The target is an AbrB/MazE/SpoVT family DNA-binding domain-containing protein from Halobacteria.

Target sequence: MSEDAGVVTISKNGSVTIPAEVREVLSVKDQEALLRLPHVEVAERSDGGSSDRVESAGIVKMSEEGVVVIPVEVRTLLGIKGEKTYIRLKNISVGKKLSGGDGSE

Starting nanobody, numbered sequentially along the chain: QVQLQESGGGLVQPGGSLRLSCAASGSILRLYNVGWYRQAPGKQREPVAISHTDGSTMYAEPVKGRFTISRDNAQNKVYLQMNSLKPEDTAVYYCWLRRIITGRRSWGQGTQVTVSS

Computed backbone of the complex, before any changes:
Amino acid sequence: MSEDAGVVTISKNGSVTIPAEVREVLSVKDQEALLRLPHVEVAERSDGGSSDRVESAGIVKMSEEGVVVIPVEVRTLLGIKGEKTYIRLKNISVGKKLSGGDGSE
Amino acid sequence: QVQLQESGGGLVQPGGSLRLSCAASGSILRLYNVGWYRQAPGKQREPVAISHTDGSTMYAEPVKGRFTISRDNAQNKVYLQMNSLKPEDTAVYYCWLRRIITGRRSWGQGTQVTVSS
């Protein structure tokens, strides 16, 4: 199951909050998880315009609060390192739900 | 305690090819995003190619279509096939890993690639 998050803000440090409604549909509300981010697109600033740069960020860890960090090497290759800007996220899927202890039981 | 060792660098003429290898000891490579950075004289170290754990890849624009990253998780090896080499590709190339769970990176020592006629 995959879901689009639309245009979201990315901080200078690469932090992105996955919208709460997306997390609810994916059944990861209040849940640490590994997410697959196969489509990260740089969005133009205020009007949501797009660029030609679409890349995969692979698998990233999302906190219980819905925060992921896009790794610096991915942001550098997308040309947004060190900038607060907008990105578009499509086809987000859950790789693995993490309990407070990880997946080893 | 992951140790990375690059090999395969050298001197090559423009238009030539090289294949870089990186042996990663002390790791379970499938738990890592892996890749290559390079640093040309007088420039900052920059990412070149990334292989993600899910099989997806990214490349810097100047190398798209010419370089191919691959990995062998069973043998803990990472490769960079570099074709159609240009003088602008001259740099020290560094292998690196990033552990998915912690986000921490490890770096190799680097291997020199020189493209000159």

All structures and binding effects here are computed, and only experiments could confirm them.

In the starting nanobody, the first parent, CDR2 residue M58 packs against target E55, V74 and L77, and Y59 grazes target L77. In CDR3, I101 contacts target L34 and R105 forms a salt bridge with target E73. What does M58F+Y59Q+I101F+R105P do?

Prediction: It greatly destabilizes the complex in the model, leaving no reliable pose. With no contacts to inspect, no single swap can be blamed.

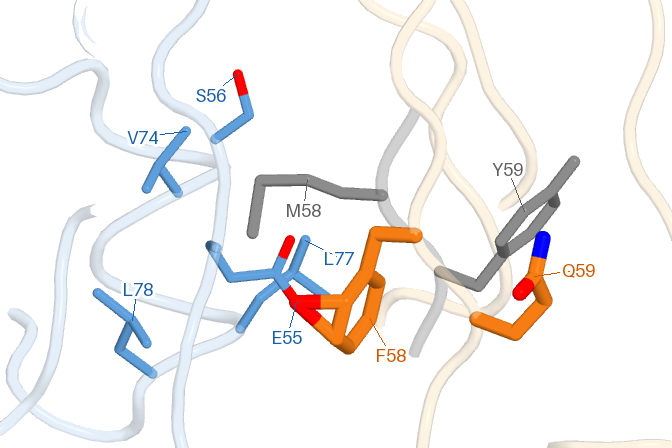
M58F and Y59Q near target E55, V74 and L77, with old side chains gray, new ones orange and target residues blue. Here and below, any dashes link polar atoms that lie close in one sampled model; the text follows the consensus of the predictions, so the two can differ.

What if M58N+R105N puts asparagine in place of both the methionine against target E55, V74 and L77 and the arginine paired with target E73?

Prediction: Computed affinity is about the same, and the parent stays. N58 gives up target V74 but hydrogen-bonds to the backbone of target S56, while N105 makes no lasting contact. Binder H52 gains packing, and Y37, I50 and R98 lose some. Gains and losses may cancel.

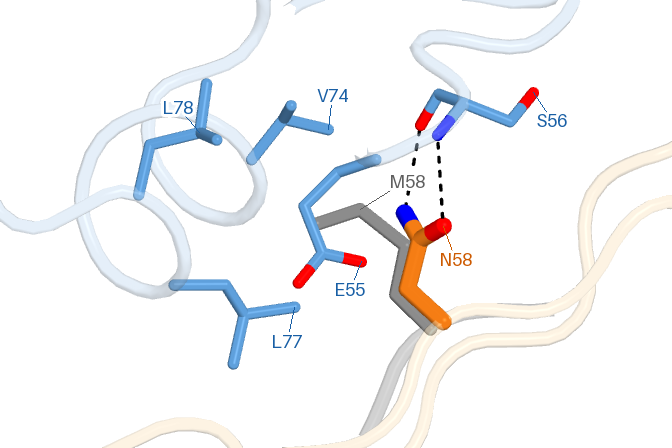
M58N beside target E55, S56, V74 and L77.

Binder I50, in CDR2, rests on target E73, V74 and L77, and I100, in CDR3, on target I59. How does I50V+M58Y+Y59F+I100L fare, given that M58 and Y59 also reach target L77?

Prediction: It underperforms badly in silico and yields no dependable pose. Reshaping several side chains around the same target leucine may spoil the fit.

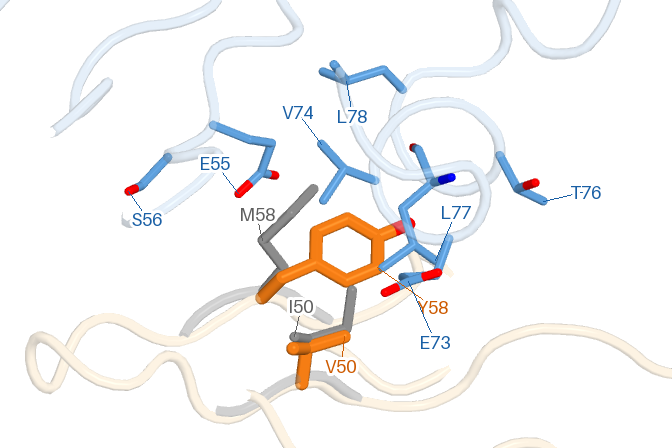
M58Y and I50V overlaid on the parent's pose, near target E55, E73, V74 and L77.

I50M+T53W changes the isoleucine on target E73, V74 and L77, plus a CDR2 threonine that skims target I59. Where does affinity go?

Prediction: Predicted affinity is far lower, and the placement is uncertain. Flexible methionine may fit less snugly, or tryptophan may lack room.

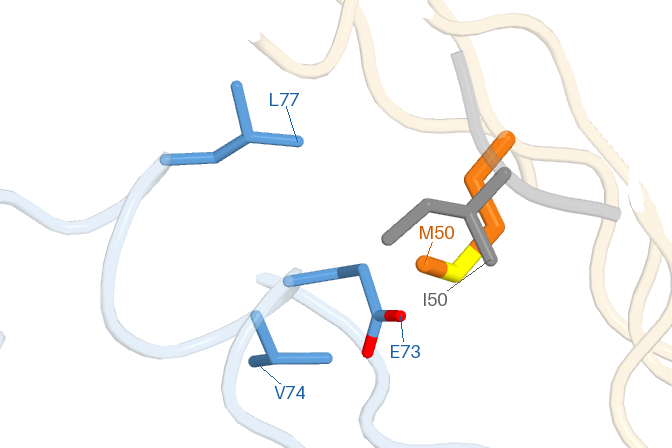
I50M facing target E73, V74 and L77.

Binder D54, in CDR2, packs against target R36 and I59 and forms a salt bridge with that arginine. M58 lies on target E55, V74 and L77. What follows from D54P+M58D?

Prediction: The pair is predicted to impair binding severely, with no trustworthy pose. Proline cannot form the salt bridge, and aspartate at 58 could repel target E55.

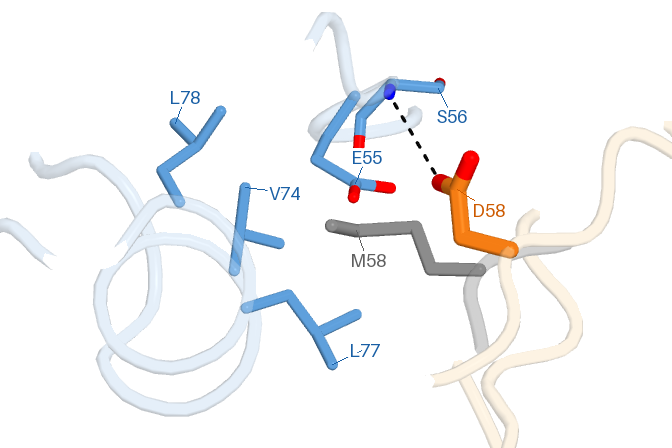
M58D near target E55, V74 and L77.

Consider I50F+D54E+Y59H+R105S. Binder I50 and Y59 both reach target L77, while D54 and R105 pair with target R36 and E73, respectively. How does the variant compare?

Prediction: Modelled affinity falls steeply, and no convincing pose emerges. Glutamate keeps the charge at 54 but is longer, and phenylalanine adds bulk at 50. The cause remains unresolved.

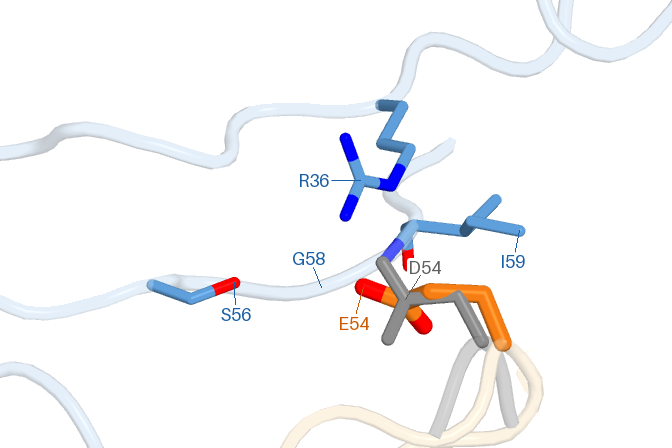
D54E overlaid on the parent's pose, beside target R36 and I59.

CDR2 residue H52 lies against target A57 and G58, and CDR3 residue R98 touches target P71 and pairs with target E73. What does H52F+M58A+R98G+I101L do, which also changes the residues meeting target V74 and L34?

Prediction: It is predicted to diminish binding, and its pose is unreliable. Losing the R98 salt bridge is one plausible cost among several.

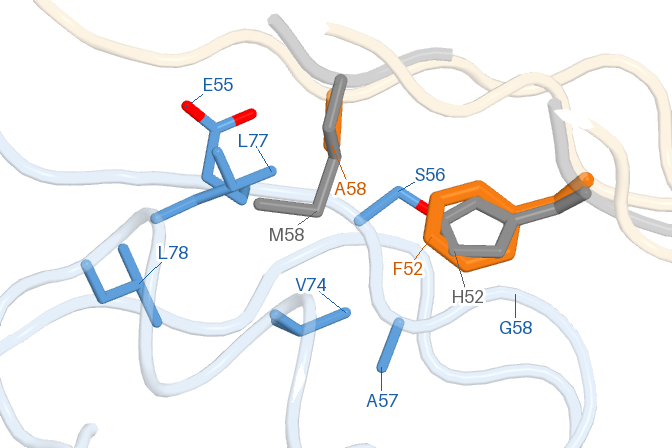
H52F and M58A near target E55, A57, G58, V74 and L77.

M58G+R104E removes the side chain lying on target E55, V74 and L77 and reverses the charge of a CDR3 residue with no lasting target contact. What is the effect?

Prediction: The variant is predicted to stabilize the complex and becomes the parent. Binder G58 only brushes target E55 and L77, E104 stays unengaged, and R98 loses target P71. Binder H52, however, now packs on target S56 and hydrogen-bonds to its backbone. Glycine may let CDR2 settle closer, though the charge change could also contribute.

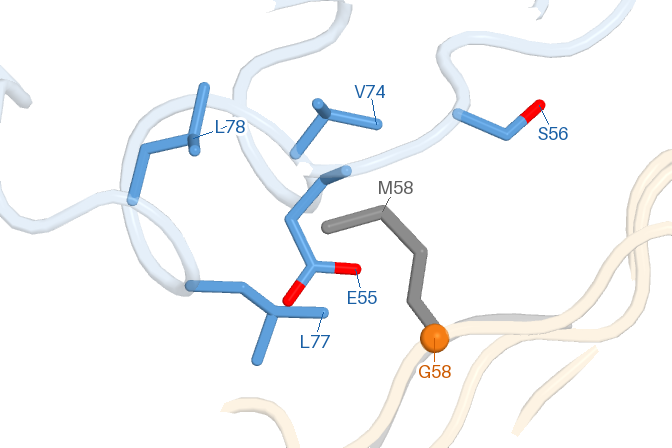
M58G near target E55, S56, V74 and L77.

Binder N33, in CDR1, has no steady partner, whereas I50 contacts target E73, V74 and L77. How does N33V+I50L perform?

Prediction: It outperforms the parent in silico, and both swaps carry forward. V33 grazes target E73, and L50 keeps target E73 and L77 but not V74. Binder R98 regains target P71 as Y37 loses target E73. Leucine preserves hydrophobic bulk against the helix, but these contacts do not clearly explain the gain.

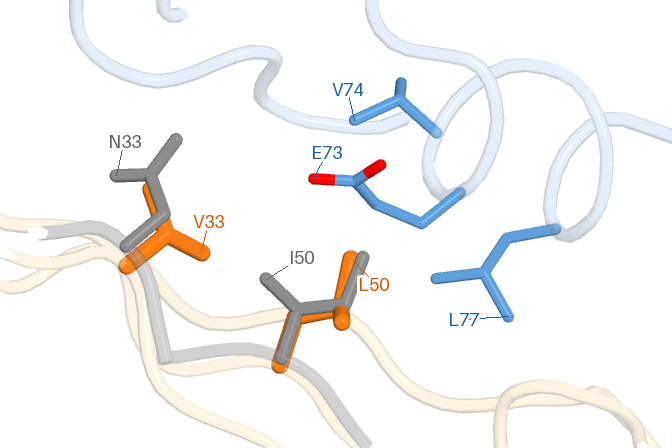
I50L and N33V near target E73, V74 and L77.

Binder L50 now sits on target E73 and L77, and CDR2 residue T57 just reaches target E55. What comes of L50N+T57Y?

Prediction: Predicted affinity is much lower, with no reliable pose. Polar asparagine probably suits target L77 poorly, although the tyrosine may share responsibility.

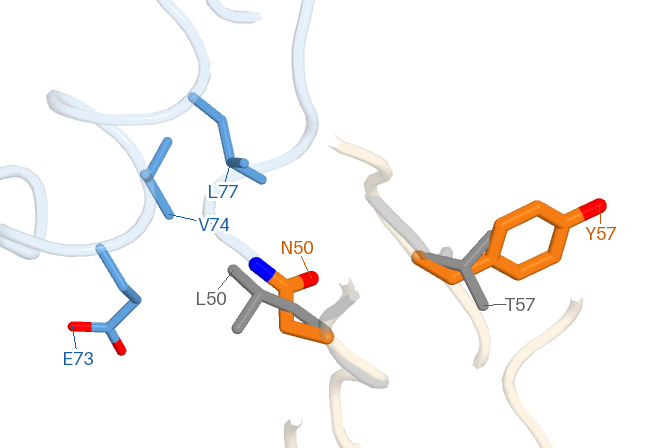
L50N and T57Y overlaid on the parent's pose, with target E73, V74 and L77.

Binder S56, in CDR2, hydrogen-bonds to the target's own S56. What happens when L50T+S56Q lengthens it and shortens the leucine on target E73 and L77?

Prediction: The swaps are predicted to destabilize the complex considerably. Q56 keeps the hydrogen bond and packs on target P38 and S56, but T50 hardly reaches the helix, and binder D54 loses its packing on target R36 and I59. The new contacts apparently cannot repay those losses.

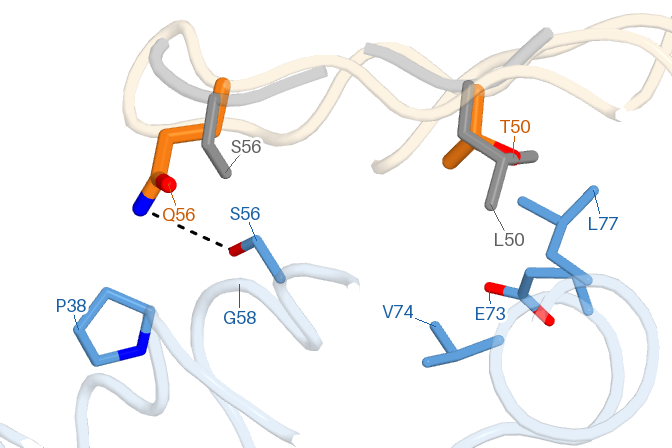
S56Q and L50T with target P38, S56, E73 and L77.

D54Y+Y59F replaces the aspartate that pairs with target R36 and touches target I59, along with the tyrosine skimming target E55 and L77. How does binding respond?

Prediction: Computed affinity drops sharply. Y54 still packs on both target residues, but the salt bridge is gone. F59 keeps the same light contacts, and binder R98 adds packing on target E73. The missing charge at 54 is the likeliest cause.

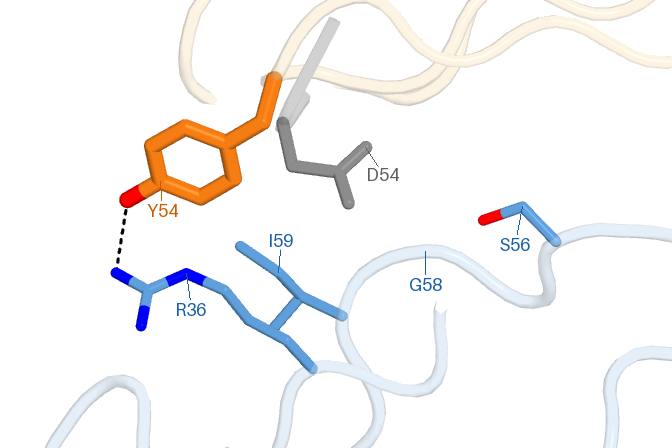
D54Y beside target R36 and I59.

With binder L50 against target E73 and L77, and Y59 lightly touching target E55 and L77, what does L50G+Y59R do?

Prediction: It is predicted to impair binding greatly, and no credible pose is found. Glycine leaves no side chain to cover the helix, which may outweigh any attraction between arginine and target E55.

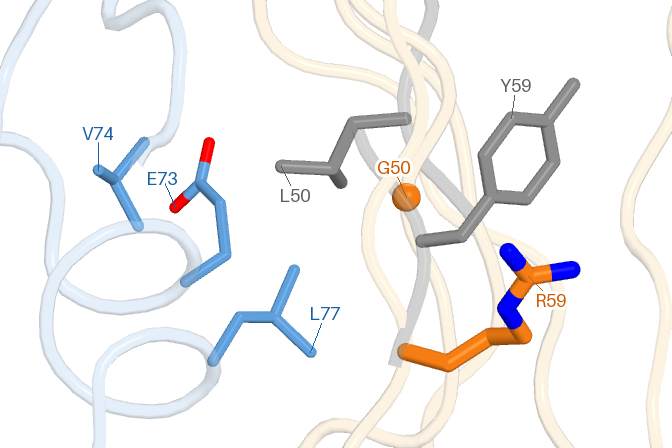
L50G and Y59R with target E73, V74 and L77.

Binder L50 and R98 both meet target E73, the leucine through packing and the arginine through a salt bridge. How does L50A+R98K compare with the parent?

Prediction: This variant underperforms by a wide margin in silico, and its position is uncertain. Lysine keeps the charge but lacks arginine's broad hydrogen-bonding group, and alanine offers little packing surface. Either could matter.

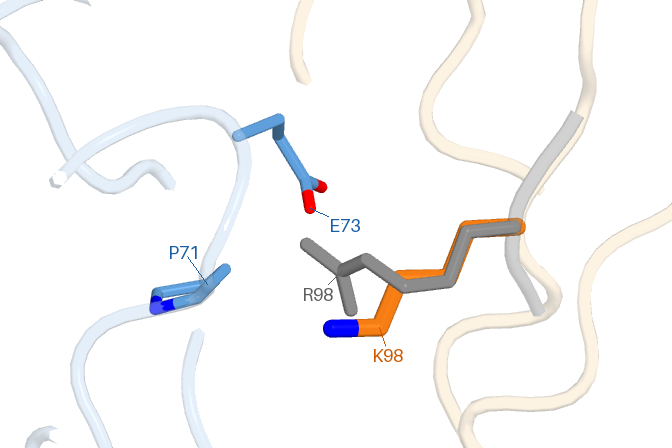
R98K overlaid on the parent's pose, near target P71 and E73.

Binder G58 brushes target E55 and L77, and I101 packs against target L34. What is expected of G58S+I101R?

Prediction: Predicted affinity is far lower, even though S58 hydrogen-bonds to target E55 and the backbone of target S56. R101 gives up the leucine contact and lies near target K96, so lost hydrophobic packing and repulsion between positive charges are plausible causes.

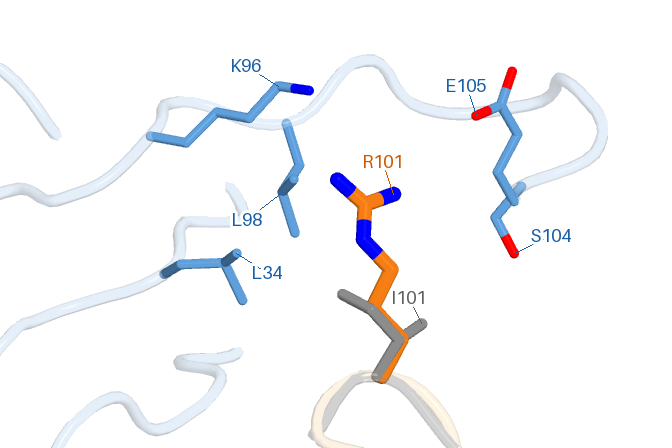
I101R near target L34 and K96.

Binder T57 and G58 each make slight contact with target E55. What happens when T57D+G58R puts charges at both positions?

Prediction: The pair is predicted to diminish binding substantially. D57 finds no steady partner. R58 packs on target E55 and S56, forms a salt bridge with the former and hydrogen-bonds to the backbone of target V54. Meanwhile, binder framework residue K64 loses its own bridge to target E55, and D54 loses target I59. The arginine may displace existing interactions more than it adds new ones.

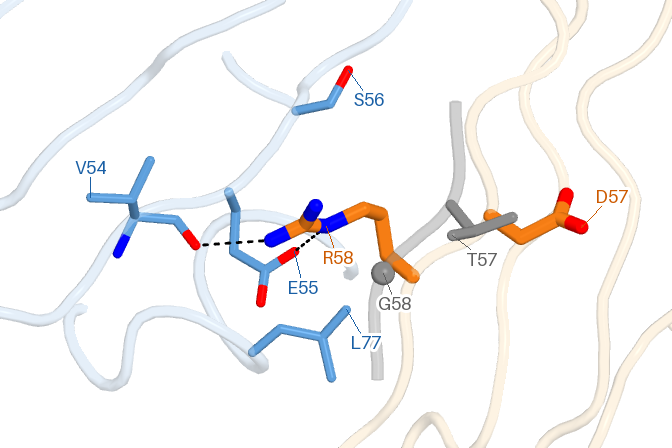
G58R and T57D with target V54, E55 and S56.

Binder V33 grazes target E73, Y59 skims target E55 and L77, R99 in CDR3 has no steady partner, and I101 rests on target L34. What does V33S+Y59F+R99N+I101L do?

Prediction: It is predicted to boost binding and becomes the parent. L101 keeps target L34 and adds a backbone hydrogen bond to target K61. S33 and N99 make no lasting contact, and F59 touches as lightly as before. Binder Y37 regains target E73, and L50 reaches target V74. The interface may seat better overall, but no swap can be credited alone.

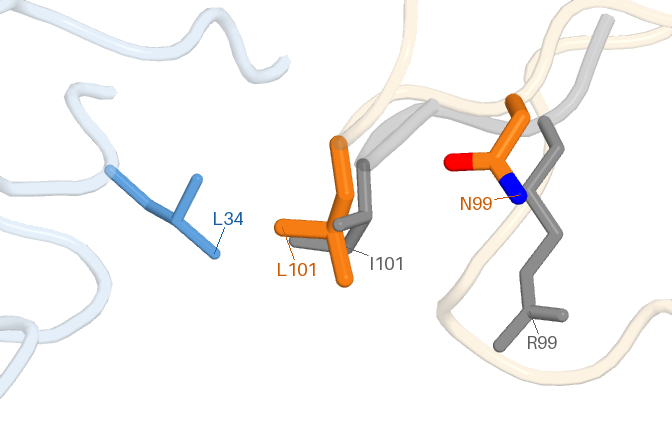
I101L and R99N with target L34.

Binder L50 covers target E73, V74 and L77, H52 follows target S56 through G58, T57 grazes target E55, and I100 contacts target I59. How does L50R+H52R+T57S+I100K fare?

Prediction: Modelled affinity is much lower, with no dependable pose. Long, positive side chains probably fit poorly where uncharged ones packed closely.

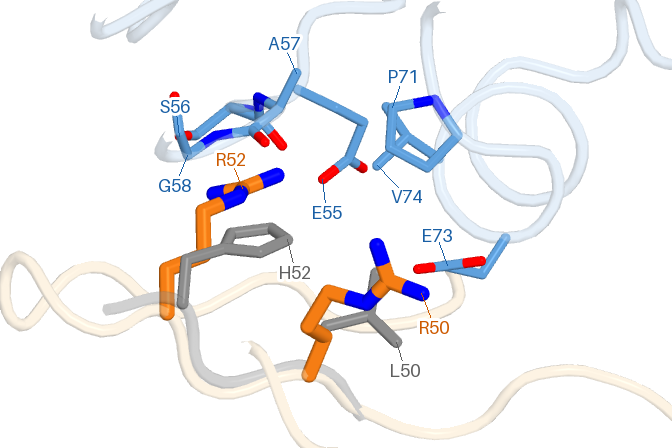
H52R and L50R overlaid on the parent's pose, near target S56, A57, G58, E73 and V74.

F59Y+R105S restores tyrosine where binder F59 skims target E55 and L77, and replaces an arginine paired with target E73. What is the result?

Prediction: Predicted affinity is essentially unchanged, so the parent is kept. Y59 makes the same light contacts, and S105 makes none that persist. Binder R98 adds packing on target E73, while Y37 loses that residue and L50 loses target V74. As with the earlier asparagine at 105, this salt bridge appears dispensable.

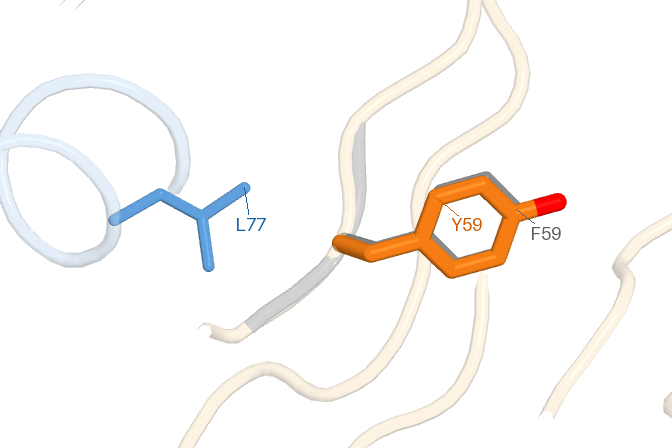
F59Y beside target L77.

The best design overall is therefore the variant produced by V33S+Y59F+R99N+I101L. Relative to the start it carries N33S+I50L+M58G+Y59F+R99N+I101L+R104E, and it has a confidently modelled interface and far higher predicted affinity.

Final sequence: QVQLQESGGGLVQPGGSLRLSCAASGSILRLYSVGWYRQAPGKQREPVALSHTDGSTGFAEPVKGRFTISRDNAQNKVYLQMNSLKPEDTAVYYCWLRNILTGERSWGQGTQVTVSS

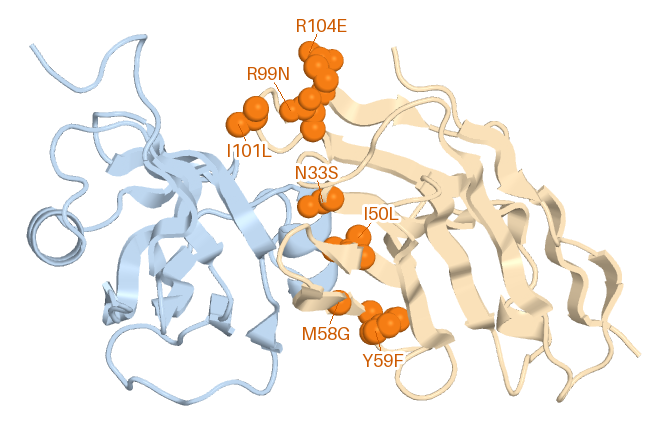
The whole final complex, with the target pale blue, the binder pale orange and side chains that differ from the start shown as orange spheres.

Although swaps were always tested in groups, the predictions favor a consistent pattern. The target helix bearing E73, V74, T76 and L77 is covered by binder framework residues Y37 and P47, with W96 and a branched hydrophobic side chain at 50. Leucine or isoleucine suits that position, and every variant with something else there did much worse. Target E73 also pairs with binder R98, which looks more important than R105.

Along the target stretch from E55 to I59, the predictions favor binder H52 and S56 for hydrogen bonds, glycine at 58, K64 opposite target E55, and aspartate at 54 opposite target R36. In CDR3, they favor aliphatic side chains at 100 and 101, against target I59 and L34. They argue against removing the charge at 54, putting a positive charge at 101 near target K96, and adding contacts in CDR2 at the expense of those already there.